# Nanobody variants against a YCII-related domain-containing protein

The target, a YCII-related domain-containing protein: MSTSAPQTPTKLIVLAAFVRDEEGELRPAFEPQECQSEIQAKHRAMLMASGGAYAGVLSWWREADLINGEFGEPVEIYRWGEVPEME

The starting nanobody, numbered sequentially along the chain: EVQLVESGGGVVQPGGSLRLSCAASGFPAGTYAIYWYRQAAGIERELIASILTSDSRKYVDSVKGRFTISRDNSENTMYLQMNSLRAEDTGLYYCATIEVVHLHPVKVWGQGTLVTVSS

In silico complex, binder last:
Amino acid sequence: MSTSAPQTPTKLIVLAAFVRDEEGELRPAFEPQECQSEIQAKHRAMLMASGGAYAGVLSWWREADLINGEFGEPVEIYRWGEVPEME
Amino acid sequence: EVQLVESGGGVVQPGGSLRLSCAASGFPAGTYAIYWYRQAAGIERELIASILTSDSRKYVDSVKGRFTISRDNSENTMYLQMNSLRAEDTGLYYCATIEVVHLHPVKVWGQGTLVTVSS
Repeated sequence: MSTSAPQTPTKLIVLAAFVRDEEGELRPAFEPQECQSEIQAKHRAMLMASGGAYAGVLSWWREADLINGEFGEPVEIYRWGEVPEME
Repeated sequence: EVQLVESGGGVVQPGGSLRLSCAASGFPAGTYAIYWYRQAAGIERELIASILTSDSRKYVDSVKGRFTISRDNSENTMYLQMNSLRAEDTGLYYCATIEVVHLHPVKVWGQGTLVTVSS
């Protein structure tokens, strides 16, 4: 007997925001958050960017192999302001 | 840094129940997705259940209807309630999450808790 294995979503969609500390270093304003969709991530990122509370806002997704813990190259959804370099 | 500690494993007879716990530290409650995996001897580690930050829950067919994932954000703890256990459920059970460090996702694993289902 054979059944298809269910697949979890293969995208990890992340929204992050950054502030500068008093030494001038960028650091996360909060723990990066997983979003349910690219549309949600982009809308939230744009609102955060317009709000004036952050030095930078970044949203991206990566393909995710949740079984092996492997992740693909980042695909940018939205970028505004000062964000750390991605490798 | 994020750390995960599983507990609640043990020996039960077929048809029995266990509740596994996954205690998380190093990030705020409710801001992370949690995944449960199991690994039987000689078999690849299998993702069996997940709960996302949106509270969306997913299960593989082999455990659907028997296992329930839940969380208690006030305790920063996740649970896997396992009912109607079968010998095939024997294995090492892990919880895992994804931590994003400097924009890089890193899979974080607990140490595992052993579940043995035997008569």

All structures and binding outcomes were computed, not measured.

## 1. Tyr32→Phe

With Tyr32→Phe in CDR1, predicted binding rose sharply, and this design became the parent. The starting nanobody could not be placed reliably on the target, whereas Phe32 settled against target Leu12, Pro32, Gln33 and Glu34. The replacement removed only a hydroxyl, suggesting that the nonpolar patch at Leu12 and Pro32 preferred a ring without a polar tip.

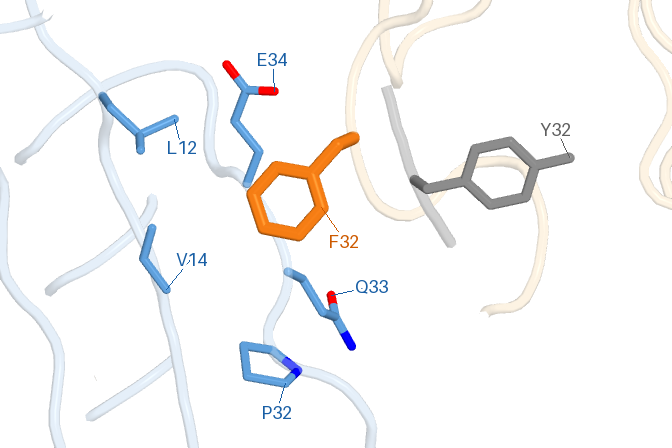
Tyr32→Phe, with the old side chain in gray, the new one in orange and target Leu12, Val14, Pro32, Gln33 and Glu34 in blue. Here and below, any dashes link polar atoms that lie close in one sampled model; the discussion ignores those that don't recur across predictions.

## 2. His104→Tyr

The predicted verdict on His104→Tyr in CDR3 was, in short, far worse. His104 had only grazed target Arg62 and Glu87, yet with tyrosine the complex had no dependable arrangement. The larger ring may not have fitted, but such light contacts did not explain so large a loss.

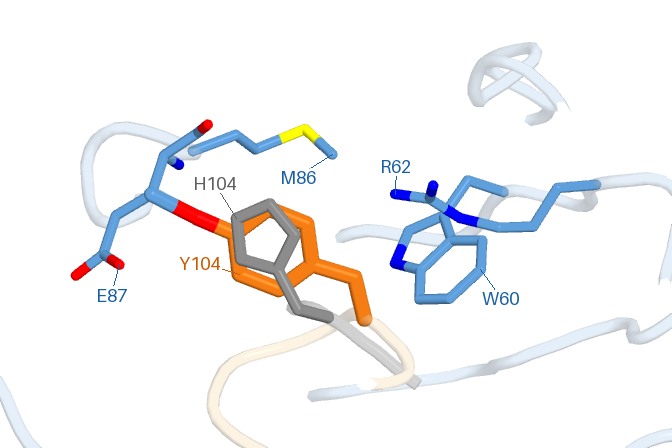
His104→Tyr beside target Trp60, Arg62, Met86 and Glu87.

## 3. Lys58→Gly

Lys58→Gly altered CDR2 and left the modelled grip about as it was, so the parent stayed. Lysine had rested on target Pro6, while glycine merely brushed Ser4, Ala5 and Pro6. New contacts may have compensated: binder Ser50 met Pro6, binder Tyr59 made a backbone hydrogen bond with Ser4, and binder Val100 reached target Trp60.

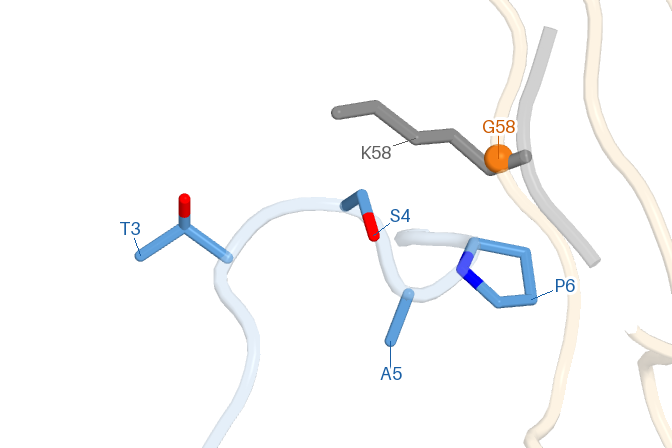
Lys58→Gly beside target Ser4, Ala5 and Pro6.

## 4. Lys107→Leu

For the Lys107→Leu design, predicted binding strength grew, and this CDR3 replacement was carried forward. Lysine had lain against target Leu66 and Gly69 and hydrogen-bonded to the Leu66 backbone. Leucine gave up that bond but kept the packing. A hydrophobic side chain probably suited this uncharged surface better than a charge that is costly to shield from water.

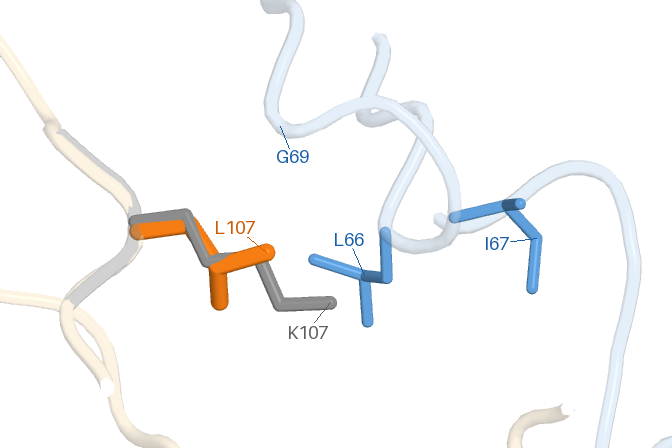
Lys107→Leu beside target Leu66, Ile67 and Gly69.

## 5. Phe32→Tyr, Val100→Thr and His104→Arg

Given Phe32→Tyr in CDR1 with Val100→Thr and His104→Arg in CDR3, computed binding dropped. Tyr32 hydrogen-bonded to the backbone of target Pro32 but left Leu12 and Val14, and the more polar Thr100 lost target Trp60. His104 had packed against and hydrogen-bonded to target Glu87; arginine bonded to its backbone but brought a positive charge near target Arg62. Each replacement carried a plausible cost, and their shares could not be separated.

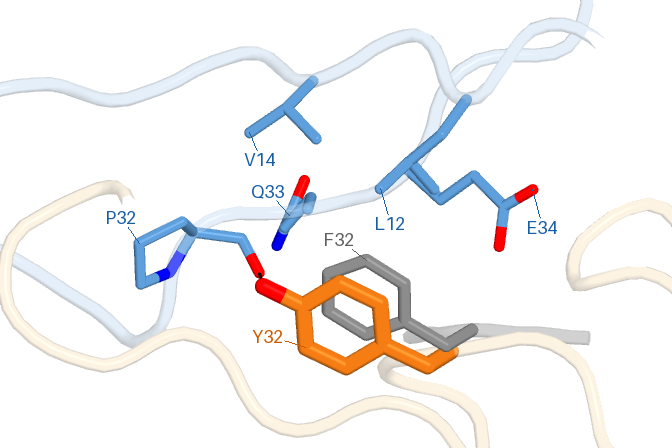
Phe32→Tyr beside target Leu12, Val14, Pro32 and Glu34.

## 6. Phe32→Asp

Summed up briefly, the prediction for Phe32→Asp was much worse. The ring had spanned target Leu12, Val14 and Pro32 through Glu34, whereas aspartate held no lasting contact. Binder Thr31 and Ala33 also lost their backbone hydrogen bonds to Glu34. A short acid was probably a poor match for a nonpolar patch bordered by glutamate.

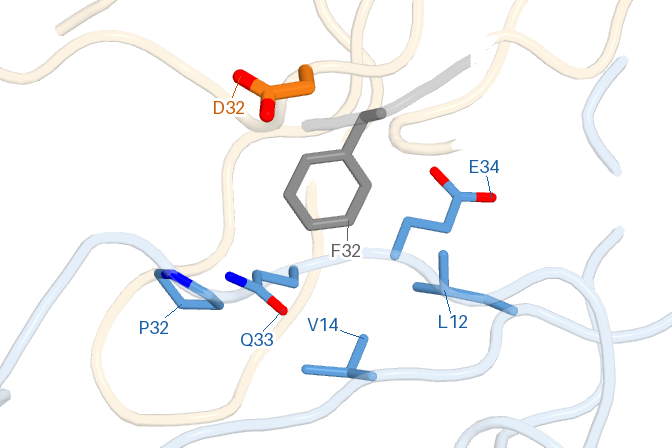
Phe32→Asp beside target Leu12, Val14, Pro32 and Glu34.

## 7. Leu52→Arg

The binder was altered by Leu52→Arg in CDR2, and its predicted hold stayed much the same. Leucine had made no persistent contact, and arginine only skimmed target Cys35 and Gln36. The added charge could presumably remain in water at the rim of the interface. It was not kept.

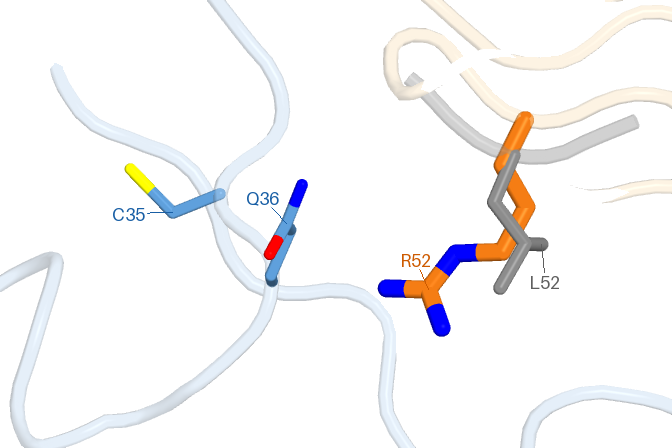
Leu52→Arg beside target Cys35 and Gln36.

## 8. Ser56→Lys

For the Ser56→Lys design, computed binding persisted near the parent's level, and serine was retained. Neither side chain at this CDR2 position engaged the target steadily, which was probably why extra length and a positive charge mattered little.

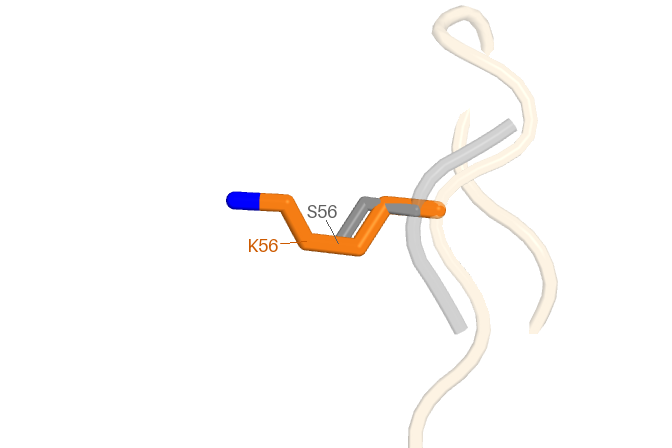
Ser56→Lys, with no target residue near enough to be drawn.

## 9. Leu107→Ile

With Leu107→Ile, predicted binding stayed roughly level, and the parent stood. Isoleucine kept the packing against target Leu66 but not Gly69. The site appeared to tolerate a differently branched aliphatic side chain of the same size.

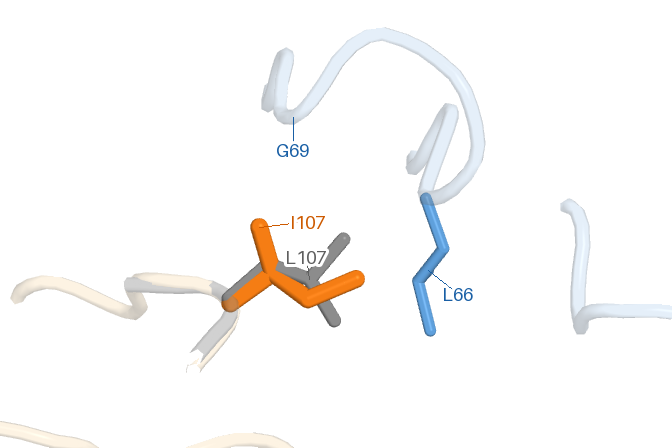
Leu107→Ile beside target Leu66 and Gly69.

## 10. Leu107→Val

In a word, the modelled effect of Leu107→Val was neutral, so leucine remained. Valine touched target Leu66 and Phe71 instead of Leu66 and Gly69, and binder Trp109 gained target Ile67. Meanwhile binder Phe32 lost target Val14, and binder Tyr37 lost its hydrogen bond to the Leu66 backbone. These changes seemed to cancel.

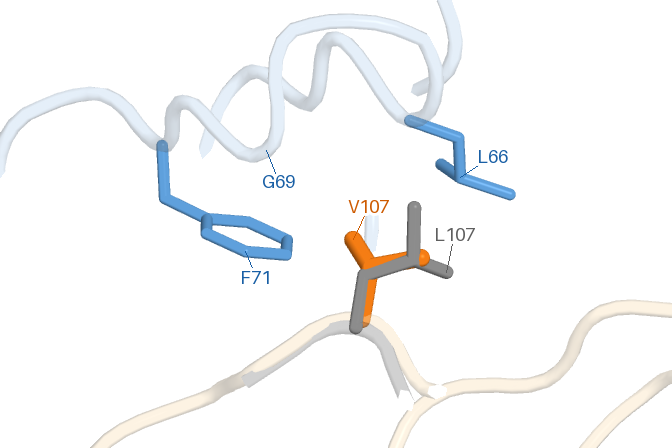
Leu107→Val beside target Leu66, Gly69 and Phe71.

## 11. Ser50→Ile, Thr53→Ser and Leu107→Phe

Ser50→Ile and Thr53→Ser in CDR2, together with Leu107→Phe, loosened the predicted grip. Ile50 lost serine's faint contact with target Pro6. Ser53 hydrogen-bonded to target Gln36, which threonine had only brushed, and Phe107 added target Phe71 to leucine's contacts. However, binder Pro28 came off target Glu31 and binder Phe32 off target Val14. Added bulk may have disturbed the seating of CDR1, though no single replacement could be blamed.

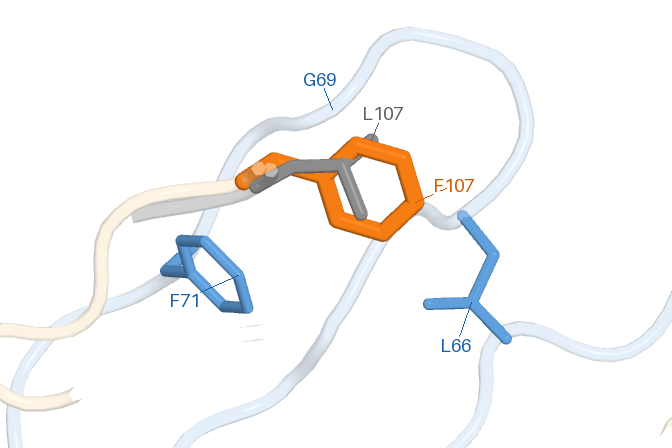
Leu107→Phe beside target Leu66, Gly69 and Phe71.

## 12. Thr31→Leu

For Thr31→Leu in CDR1, expected binding strength held about steady, and the parent was unchanged. The backbone hydrogen bond with target Glu34 survived, consistent with its needing no particular side chain here. Leucine added packing against target Glu31 and Gln33, perhaps offset by binder Phe32 losing target Val14.

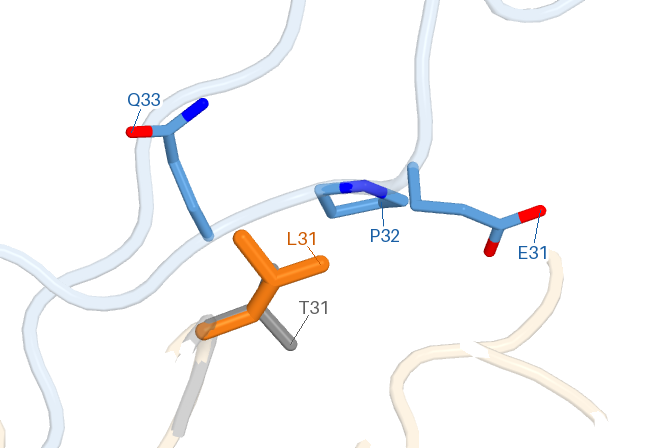
Thr31→Leu beside target Glu31, Pro32 and Gln33.

## 13. Leu103→Trp, Pro105→Val and Leu107→Ile

Given Leu103→Trp, Pro105→Val and Leu107→Ile, all in CDR3, predicted binding fell. Trp103 kept leucine's contacts with target Leu58, Met86 and Arg62, added Trp60, Pro74 and Arg79, and hydrogen-bonded to the Pro84 backbone. Val105 met the same target residues as proline, Ile107 added target Phe71, and binder Val100 and His102 also gained contacts.

This richer interface did not explain the decline. Since Leu107→Ile alone had been neutral, losing proline's constraint on the loop was one possible cause, but this design did not isolate it.

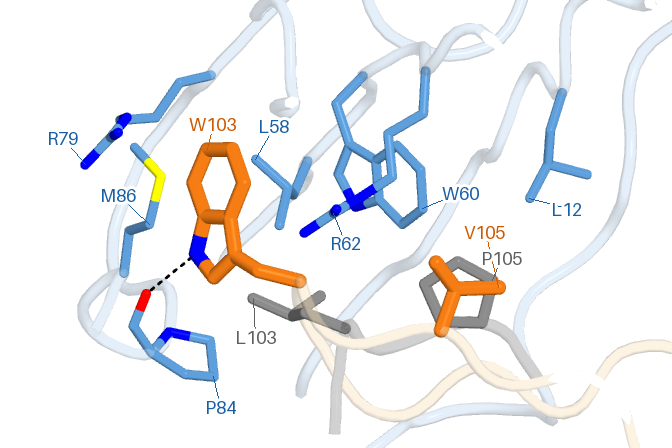
Leu103→Trp and Pro105→Val among target Leu12, Leu58, Trp60, Arg62, Arg79, Pro84 and Met86.

## 14. Pro28→Lys

Neutral best described the prediction for Pro28→Lys in CDR1, which was not adopted. Binder Pro28 had leaned on target Glu31, and lysine found no stable partner despite the opposite charge nearby. Proline's contact therefore seemed to contribute little.

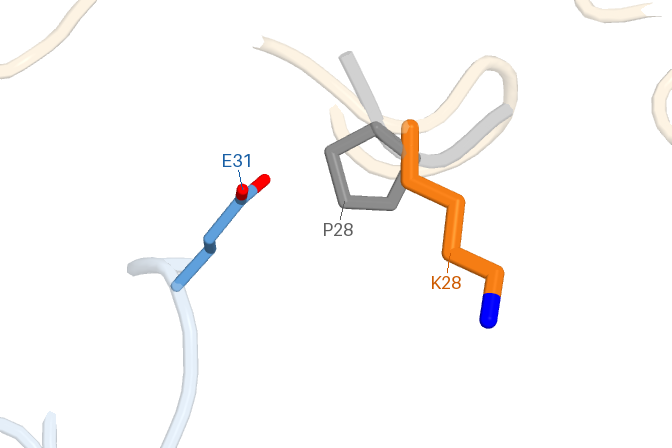
Pro28→Lys beside target Glu31.

## 15. Phe32→Ser

Phe32→Ser greatly loosened the binder's modelled grip. Of the ring's broad contact with target Leu12, Val14 and Pro32 through Glu34, only a slight touch on Glu34 remained. Binder Pro28 also lost target Glu31, and binder Leu107 lost target Leu66. With an uncharged residue faring as poorly in kind as aspartate, the missing hydrophobic bulk was the likely common cause.

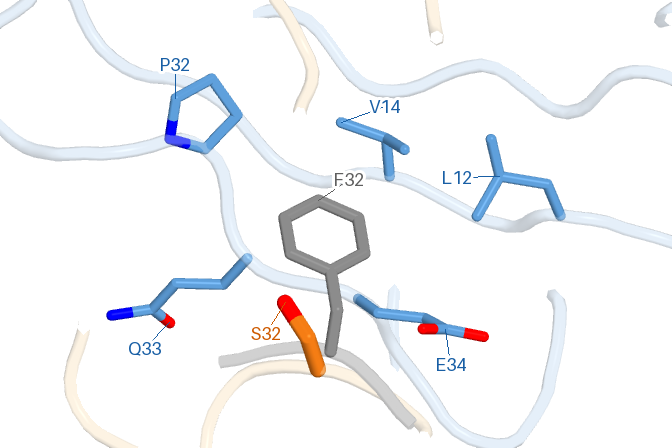
Phe32→Ser beside target Leu12, Val14, Pro32 and Glu34.

## 16. Pro28→Thr, Lys58→Ser and Leu103→Trp

For the design combining Pro28→Thr, Lys58→Ser and Leu103→Trp, one in each CDR, predicted binding strength grew, making it the new parent. Thr28 hydrogen-bonded to target Glu31 through both backbone and side chain, where proline had offered no donor. Ser58 kept the contact with target Pro6, packed against Gln7 and bonded to its backbone.

Trp103 preserved leucine's packing with target Leu58 and Met86 and its backbone bond to Arg62. The larger ring also reached Trp60, Pro74 and Arg79 and donated a hydrogen bond to the Pro84 backbone. Elsewhere, binder Leu52, Val100 and His102 gained target Pro9, Val14 and Pro28, respectively, while binder Leu107 lost target Leu66. Any of the replacements could have helped, but none was tested alone.

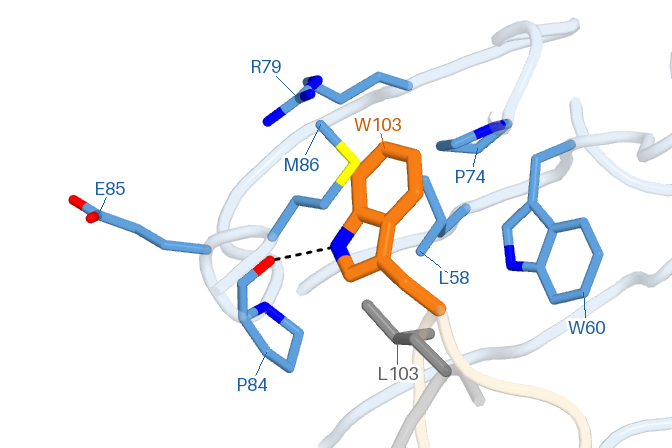
Leu103→Trp among target Leu58, Trp60, Pro74, Arg79, Pro84 and Met86.

## 17. Val100→Gly, His102→Val and Trp103→Met

With Val100→Gly, His102→Val and Trp103→Met in CDR3, computed binding dropped steeply. Gly100 lost valine's packing against target Val14, Pro32 and Trp60. Val102 touched Pro32 and Trp60, but lacked histidine's contacts with target Phe18, Pro28 and Pro84 and its backbone bond to Trp60. Met103 kept the backbone bond to target Arg62 but packed only against Glu87.

The binder shifted, forming hydrogen bonds from its Tyr35, Thr53 and Ser56 while losing backbone bonds from Thr28 and Thr31 and the contact of Phe32 with target Leu12. Together, the smaller side chains probably removed a hydrophobic anchor that the new polar contacts could not replace.

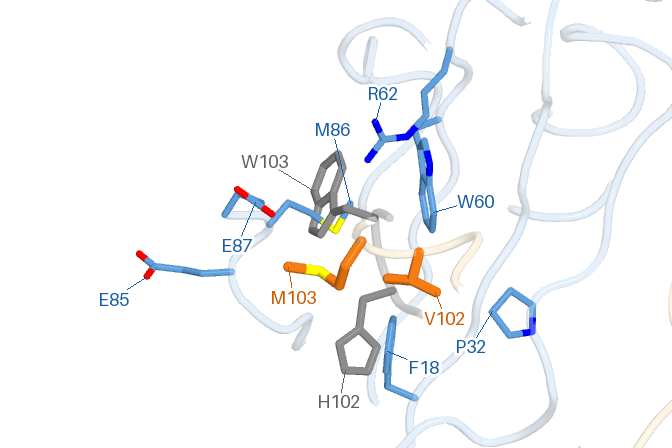
Trp103→Met and His102→Val among target Phe18, Pro32, Trp60, Arg62, Met86 and Glu87.

## 18. Pro105→Met

The one-word prediction for Pro105→Met in CDR3 was worse, and proline stayed. Both residues lay against target Leu12, Trp60, Arg62 and Phe71, but with methionine, binder Phe32, Leu52 and His102 lost target Leu12, Pro9 and Pro28, respectively. Proline may have held the loop in a shape that supported the wider interface, which would also fit the result with valine in design 13.

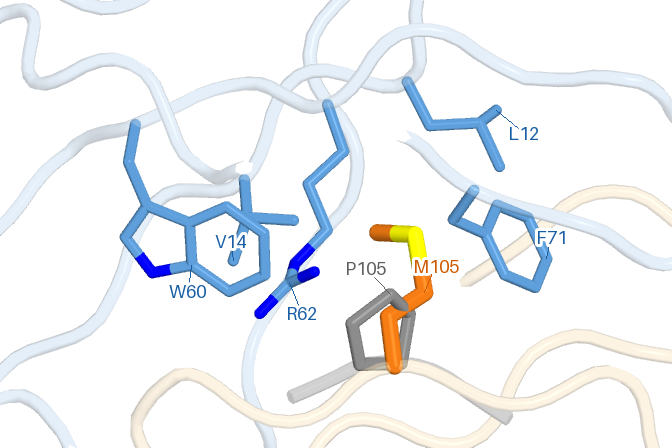
Pro105→Met beside target Leu12, Trp60, Arg62 and Phe71.

## The final design and the target's preferences

Design 16 was the best overall, with far stronger predicted binding than the start. It carried Pro28→Thr, Tyr32→Phe, Lys58→Ser, Leu103→Trp and Lys107→Leu.

Its sequence: EVQLVESGGGVVQPGGSLRLSCAASGFTAGTFAIYWYRQAAGIERELIASILTSDSRSYVDSVKGRFTISRDNSENTMYLQMNSLRAEDTGLYYCATIEVVHWHPVLVWGQGTLVTVSS

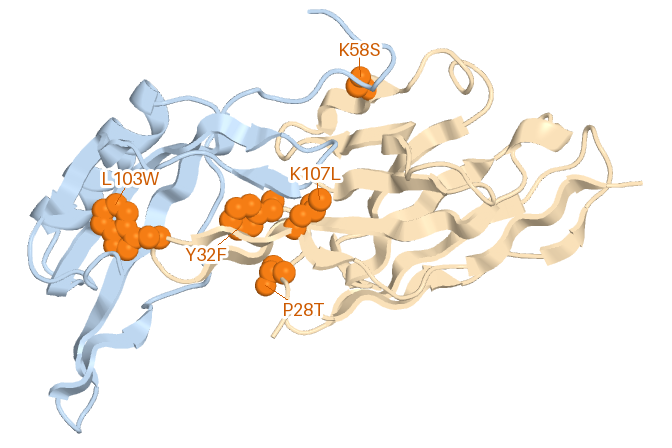
The final complex, with the target in pale blue, the binder in pale orange and side chains that differ from the start as orange spheres.

The predictions most clearly favored phenylalanine at binder position 32, set against target Leu12, Val14 and Pro32 and flanked by backbone hydrogen bonds to Glu34. In CDR3 they favored proline at 105 and an aliphatic residue at 107, where leucine, isoleucine and valine ranked alike. Binder Val100, His102 and Trp103 covered the largely hydrophobic surface around target Trp60, and the small hydrogen-bonding Thr28 and Ser58 suited target Glu31 and Gln7, although support for these residues came only from combined replacements.

The replacements tried at binder positions 31, 52 and 56 mattered little. The predictions disfavored a hydroxyl, an acid or a small polar residue at 32, tyrosine at 104, replacing Pro105, and trimming positions 100, 102 and 103 together. Less certainly, they also argued against a positive charge at 104, close to target Arg62.